Student: The target is the DUF2969 domain-containing protein from Vagococcus elongatus: MNEKEQAKVNKMSKNKNTNKNTEIEVKEFEINKEGKLIPCYELKVGKKIIGTLEETEPKKISVIMDGETAMVVKTVEEGIEAVIRQWNLFQ

The starting nanobody, numbered sequentially, is: EVQLVESGGGLVQPGGSLRLSCAASGRTLSFLTSGWYRQAPGKGRELVAGINKILGDIGYADSVKGRFTISRDNAKNTLYLQMNSLRPEDTAVYYCAFRGKISANYEPELFDYWGQGTLVTVSS

Here is the predicted structure of the unmutated complex.
Amino acid sequence: MNEKEQAKVNKMSKNKNTNKNTEIEVKEFEINKEGKLIPCYELKVGKKIIGTLEETEPKKISVIMDGETAMVVKTVEEGIEAVIRQWNLFQ
Amino acid sequence: EVQLVESGGGLVQPGGSLRLSCAASGRTLSFLTSGWYRQAPGKGRELVAGINKILGDIGYADSVKGRFTISRDNAKNTLYLQMNSLRPEDTAVYYCAFRGKISANYEPELFDYWGQGTLVTVSS
Repeated sequence: MNEKEQAKVNKMSKNKNTNKNTEIEVKEFEINKEGKLIPCYELKVGKKIIGTLEETEPKKISVIMDGETAMVVKTVEEGIEAVIRQWNLFQ
Repeated sequence: EVQLVESGGGLVQPGGSLRLSCAASGRTLSFLTSGWYRQAPGKGRELVAGINKILGDIGYADSVKGRFTISRDNAKNTLYLQMNSLRPEDTAVYYCAFRGKISANYEPELFDYWGQGTLVTVSS
């Protein structure tokens, strides 16, 4: 049965360096602010929003945690990493 | 609308190389968990390679380790699979896939977006 082979492959490809089976949903959307569309990204673990990113200008992404701008980063990837790092510290 | 378009498949002799591309549009997928799957005739769909750069996660099926390399070009929103030292048993339809999540779990049932597939045939 291929189920055993599939399970073995998935198990072997699983990266133990992540430390957890945490799953982070990323929703991408836009908000309209005075006629300007602002790209946004919402990160969730389960039903909890753990952070939001707003790309107000190219290479200027506001990282919003606990309802406040915690930092400004240059890439979406940096912002996602910052949110995940903060979430991991308070587990 | 999210669209994934695979390209780069074809007929190649054993020992040859191919590079598969998966161009994504409609959403930024560069930070999402992604992978390449393949399905040979009469068999189930199996993971070939998976990657999530945010998690530092990269993995390969044992059958392709050392021969295949998964990579990503974020500026082009494109996922790649470099396939070297191809063998007849690599013959399959290859699919790219993405999750709407950042995760180290690559079970195919959990993937939200799938390409149409590109055929790779390795035969002399």

Tutor: Every structure and binding outcome here is computed rather than measured.

Student: Binder S103, in CDR3, hydrogen-bonds to target E23. Does S103→N improve predicted binding?

Tutor: No, it is far worse, and no reliable pose emerges. Asparagine can hydrogen-bond too, so its extra size may be the difficulty.

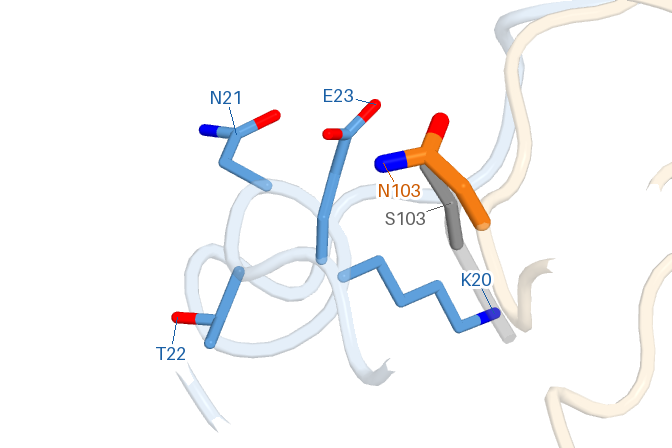
S103→N near target T22 and E23, with the old side chain gray, the new one orange and target residues blue. Throughout, dashed lines are the polar contacts of just the one model drawn; some don't hold up in repeat predictions, and the text doesn't count them.

Student: Binder I102, also in CDR3, pairs its backbone with target I24 and rests against V26. Does I102→T undermine the incumbent?

Tutor: Yes, severely: the prediction cannot place the binder with confidence. Threonine is smaller and more polar, and probably covers this hydrophobic spot poorly.

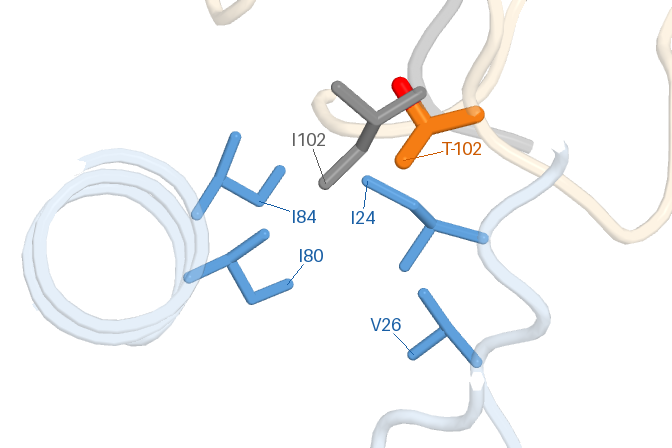
I102→T near target I24 and V26.

Student: Binder F31, in CDR1, lies against target V26, Y41, V76 and I80. Does F31→S together with I102→T leave binding unchanged?

Tutor: No, predicted binding falls steeply, again without a trustworthy pose. I102→T does that alone, so we learn nothing separate about serine.

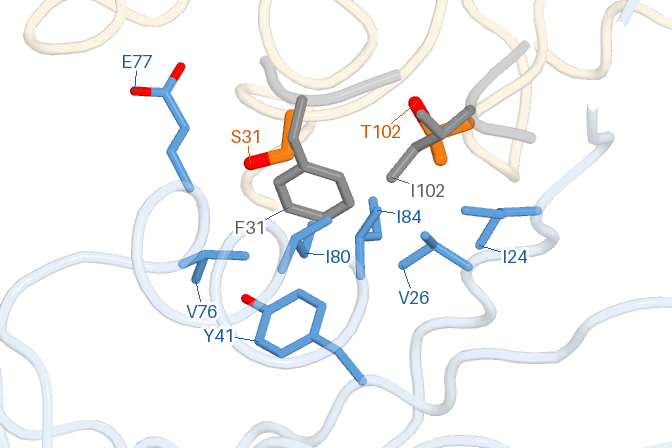
F31→S and I102→T near target I24, V26, Y41 and I80.

Student: Binder G56, in CDR2, has no lasting contact, while S103 bonds to target E23. Do G56→D and S103→D give better binding?

Tutor: No, the prediction is much worse and the pose uncertain. Aspartate could repel target E23, though this round cannot separate the substitutions.

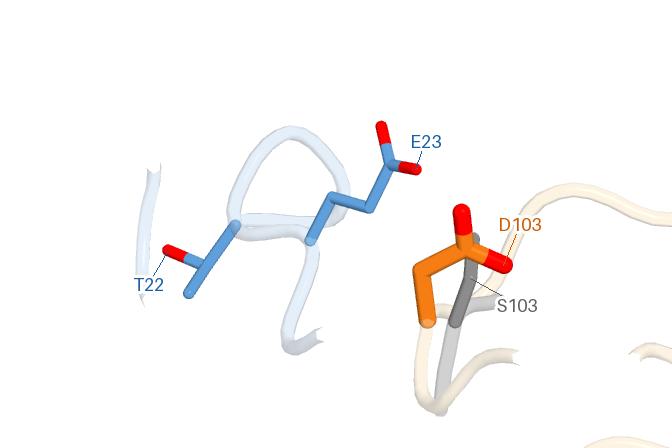
S103→D near target T22 and E23.

Student: Does G56→T, at that same noncontacting glycine, undermine the incumbent?

Tutor: No, it is predicted to keep pace. Threonine grazes target N15, and in a shifted pose binder R27 gains a salt bridge to target E28 while binder T28 loses a hydrogen bond to it. These may cancel, and G56 stays.

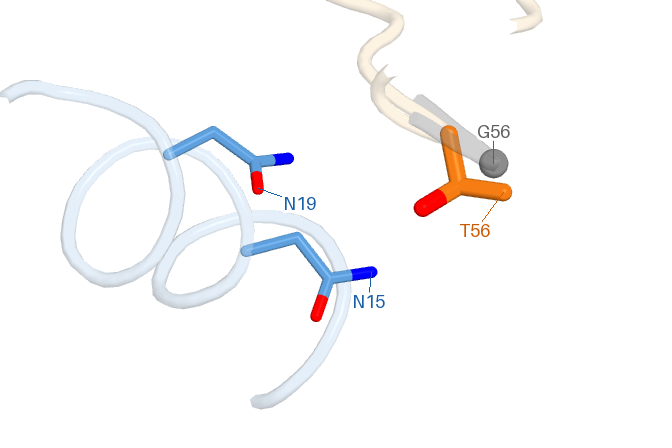
G56→T near target N15 and N19.

Student: Binder K101, in CDR3, leans on target I24 and E25. Does K101→S leave binding unchanged?

Tutor: No, predicted binding goes up, making this the incumbent. Serine only brushes those residues. The binder shifts, its Y106 meeting target M12 and its S30 losing a hydrogen bond to target E77. Perhaps a shorter side chain lets the loop settle better.

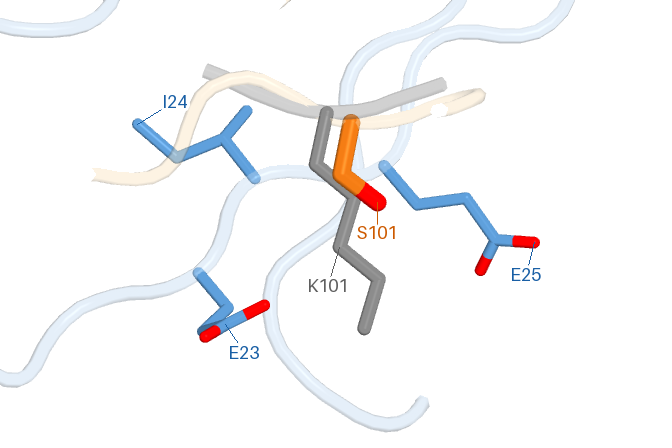
K101→S near target E23, I24 and E25.

Student: With binder Y106 of CDR3 now against target M12, does Y106→M bind better?

Tutor: No, it is predicted to be worse. Methionine still touches M12, and hydrogen bonds appear from binder D57 to target N15's backbone and binder N74 to target E77. The contacts don't explain the decline.

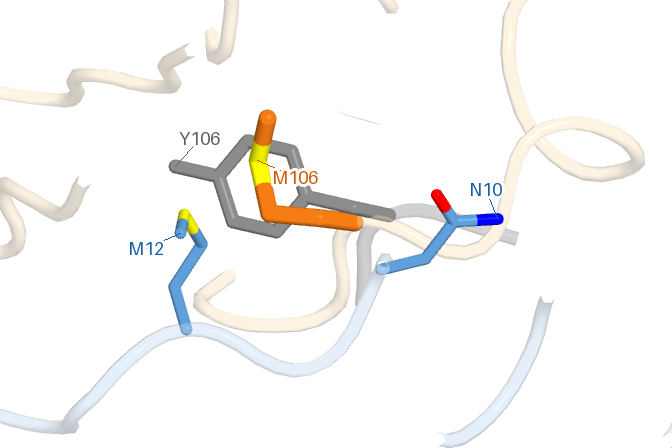
Y106→M near target N10 and M12.

Student: Does I102→L, at the residue holding target I24 and V26, undermine the incumbent?

Tutor: Yes, heavily, with no dependable pose predicted. Leucine keeps the hydrophobicity and threonine kept the branching near the backbone, so the site seems to need both, as isoleucine provides.

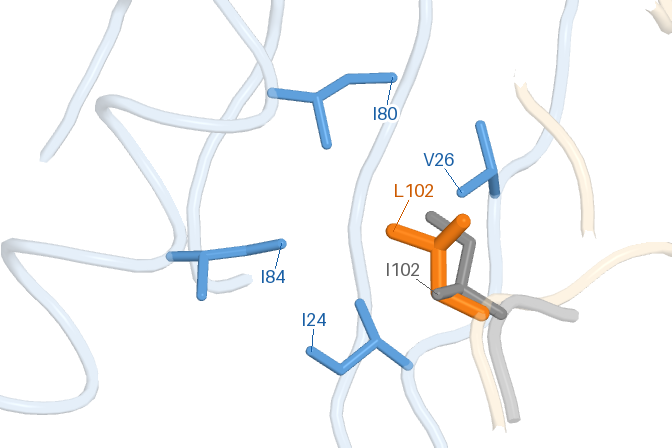
I102→L near target I24, V26, I80 and I84.

Student: In CDR1, binder T28 hydrogen-bonds to target E28, and F31 covers the patch around target Y41. Do T28→N and F31→W leave binding unchanged?

Tutor: No, predicted binding drops sharply. Tryptophan reaches the same patch, but asparagine scarcely meets E28. The pose moves and, despite new contacts elsewhere, binder G100 loses its backbone bond to target V26. Ring bulk or the lost bonds to E28 could be responsible.

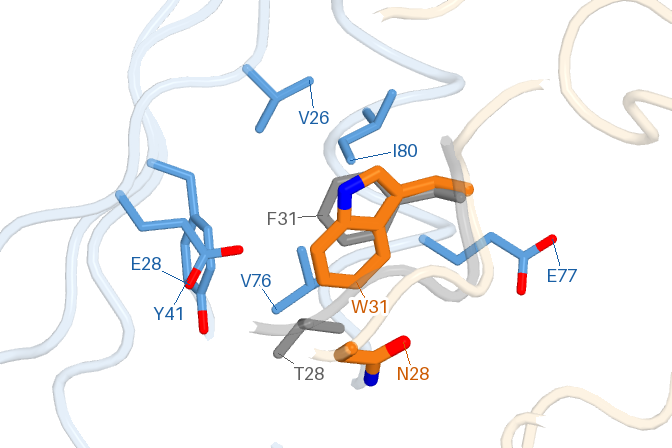
T28→N and F31→W near target V26, E28, Y41 and I80.

Student: Binder D57, in CDR2, skims target M12 through N15, and binder E107, in CDR3, skims target Q6. Do D57→N and E107→D improve binding?

Tutor: No, the pair is predicted to bind worse. N57 hydrogen-bonds to target S13 and D107 still skims Q6, but binder Y106 leaves target M12. That loss may matter, though neither substitution is isolated.

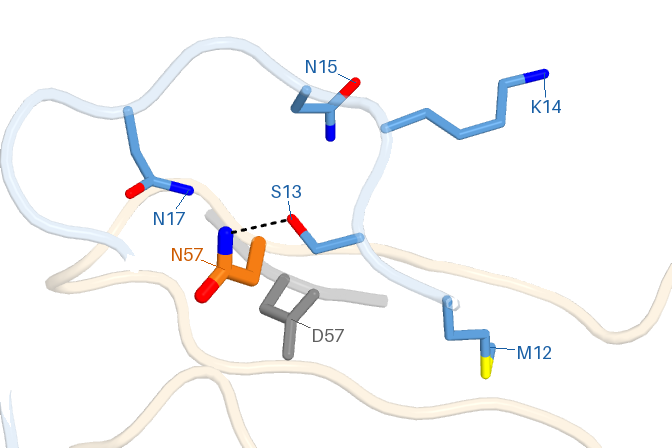
D57→N near target M12, S13, K14 and N15.

Student: Binder L55, in CDR2, lightly touches target N15 and K16. Does L55→I undermine the incumbent?

Tutor: No, it builds on it in the prediction and takes over. Isoleucine contacts target F90 and makes a backbone hydrogen bond with K16. As the pose adjusts, binder D57 forms a salt bridge with target K14 and a hydrogen bond with T18, and binder Y60 pairs backbones with target S13. These gains apparently outweigh binder I54 leaving target I80 and binder S103 releasing target E23.

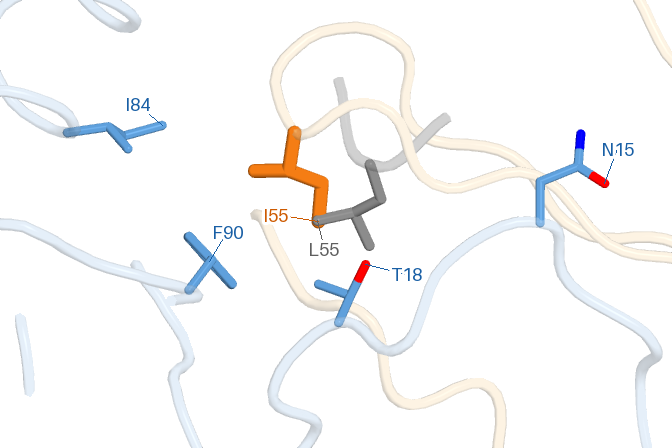
L55→I near target N15, T18, I84 and F90.

Student: Binder D112, in CDR3, makes no steady contact. Does D112→E leave binding unchanged?

Tutor: Yes, the prediction is about level, so D112 stays. Glutamate keeps the charge and likewise stays off the target. New backbone hydrogen bonds, from binder R45 to target Q6 and binder L47 to target N10, bring no evident benefit.

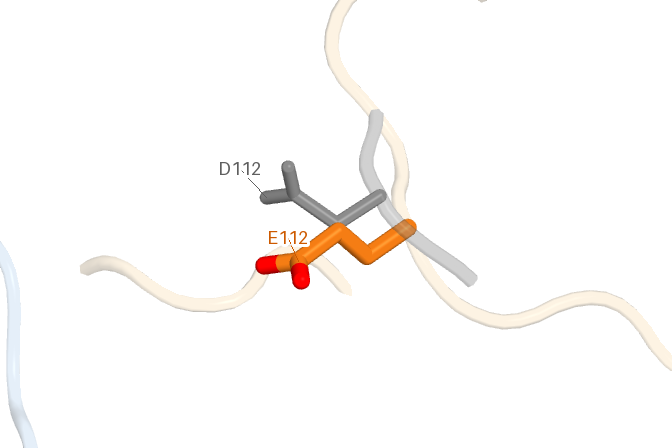
D112→E, with no target residue close enough to show.

Student: Does F31→P, replacing the ring against target V26, Y41, V76 and I80, bind better?

Tutor: No, it is predicted to be far worse. Of that patch, proline keeps only I80. The binder repositions, gaining some contacts, but its I55 loses target F90 and its D57 loses target K14. The ring probably anchors the pose, and proline may also distort the loop.

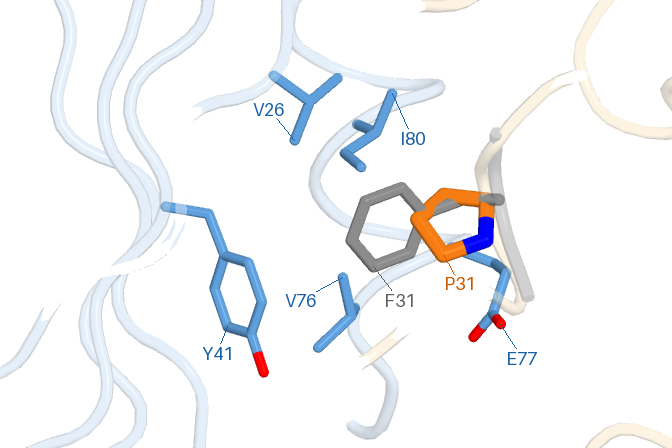
F31→P near target V26, Y41, V76 and I80.

Student: Next to F31 on that patch, binder L32 touches target V26. Do F31→Y and L32→I undermine the incumbent?

Tutor: Yes, predicted binding weakens. Tyrosine keeps the patch and adds a hydrogen bond to target E28, but I32 has no stable contact. Losing that grip on V26 or accommodating the hydroxyl could be the cost.

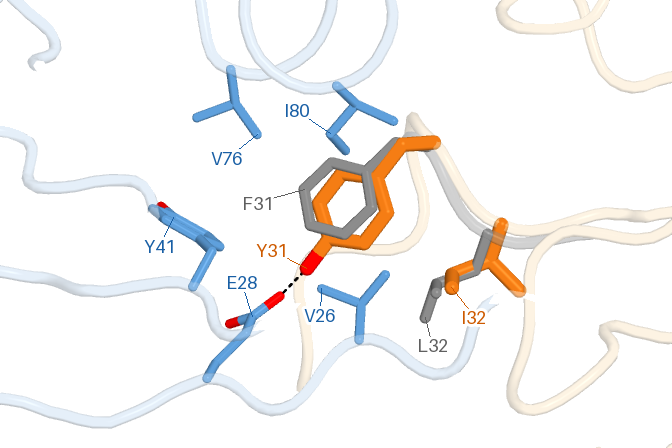
F31→Y and L32→I near target V26, E28 and Y41.

Student: Binder S34, in CDR1, has no regular contact, and binder R99, in CDR3, forms a salt bridge with target E23. Do S34→T and R99→K leave binding unchanged?

Tutor: No, predicted binding rises, and both join the incumbent. Lysine keeps the bridge, and threonine stays clear of the target. In the shifted pose, binder R27 forms a salt bridge with target E28 and binder S30 nestles against target E77, while binder D57 loses target K14 and T18. Better seating of CDR1 may explain it, but neither substitution can take the credit alone.

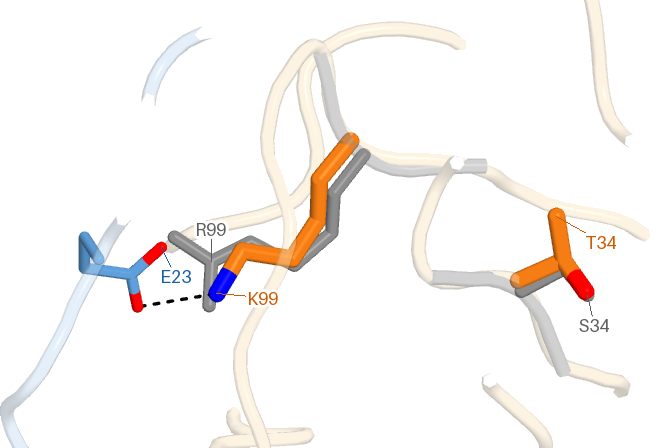
R99→K and S34→T, shown with target E23.

Student: In this incumbent, binder S103 again hydrogen-bonds to target E23 and sits snugly against it. Does S103→M improve binding?

Tutor: No, the prediction is far worse, with no credible pose. Methionine cannot replace the hydroxyl and, like asparagine and aspartate, is larger than serine, suggesting that room is limited.

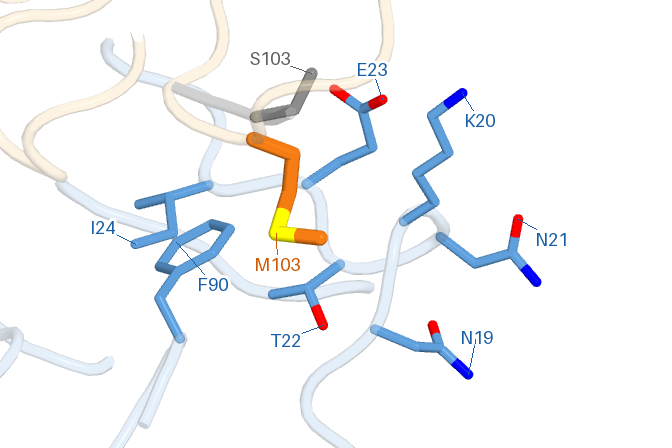
S103→M laid onto the earlier design's pose, near target T22, E23 and I24.

Student: Binder S30 hydrogen-bonds to target E77, and F31 touches target E28 as well as its usual patch. Do S30→T and F31→Y undermine the incumbent?

Tutor: Yes, they lower predicted binding. Threonine keeps the E77 contacts, and tyrosine again bonds to target E28, but binder T28 loses its bonds there. The hydroxyl may compete with T28. Both tyrosine designs fare worse, although each carries another substitution.

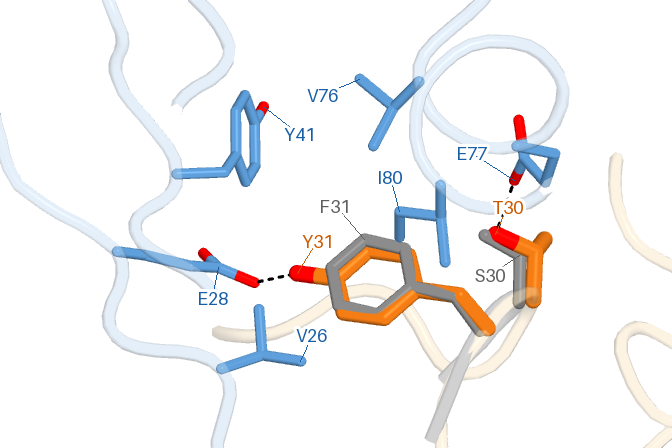
S30→T and F31→Y near target E28, Y41 and E77.

Student: Which design is best overall, and what does this target want?

Tutor: The best carries S34→T, L55→I, R99→K and K101→S, and is predicted, with a confident interface, to bind far better than the start: EVQLVESGGGLVQPGGSLRLSCAASGRTLSFLTTGWYRQAPGKGRELVAGINKIIGDIGYADSVKGRFTISRDNAKNTLYLQMNSLRPEDTAVYYCAFKGSISANYEPELFDYWGQGTLVTVSS

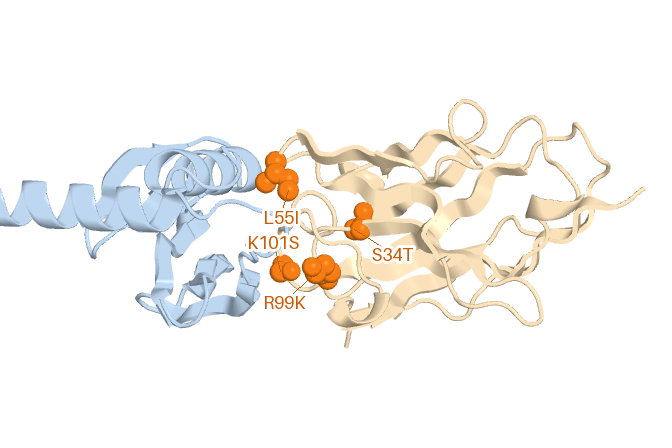
The final complex, with the target pale blue, the binder pale orange and side chains differing from the start as orange spheres.

Tutor: The predictions favor a hydrophobic center: phenylalanine at binder position 31 against target V26, Y41, V76 and I80, with L32 alongside, and isoleucine at 102 against target V26 and F90. Isoleucine at binder 55 also reaches F90, while binder G100 and I102 pair backbones with target V26 and I24.

Around that center, they favor positive or small hydroxyl side chains facing the target's glutamates: binder K99, S101 and S103 at E23, binder R27 and T28 at E28, and binder S30 at E77.

They argue against enlarging binder S103, replacing I102 even with leucine, or putting proline at 31. Larger rings at 31 also look unfavorable, though they appear only in paired substitutions. An added hydrogen bond does not ensure better predicted binding, so the modelled advantage seems to lie in preserving the central fit while adjusting the residues around it.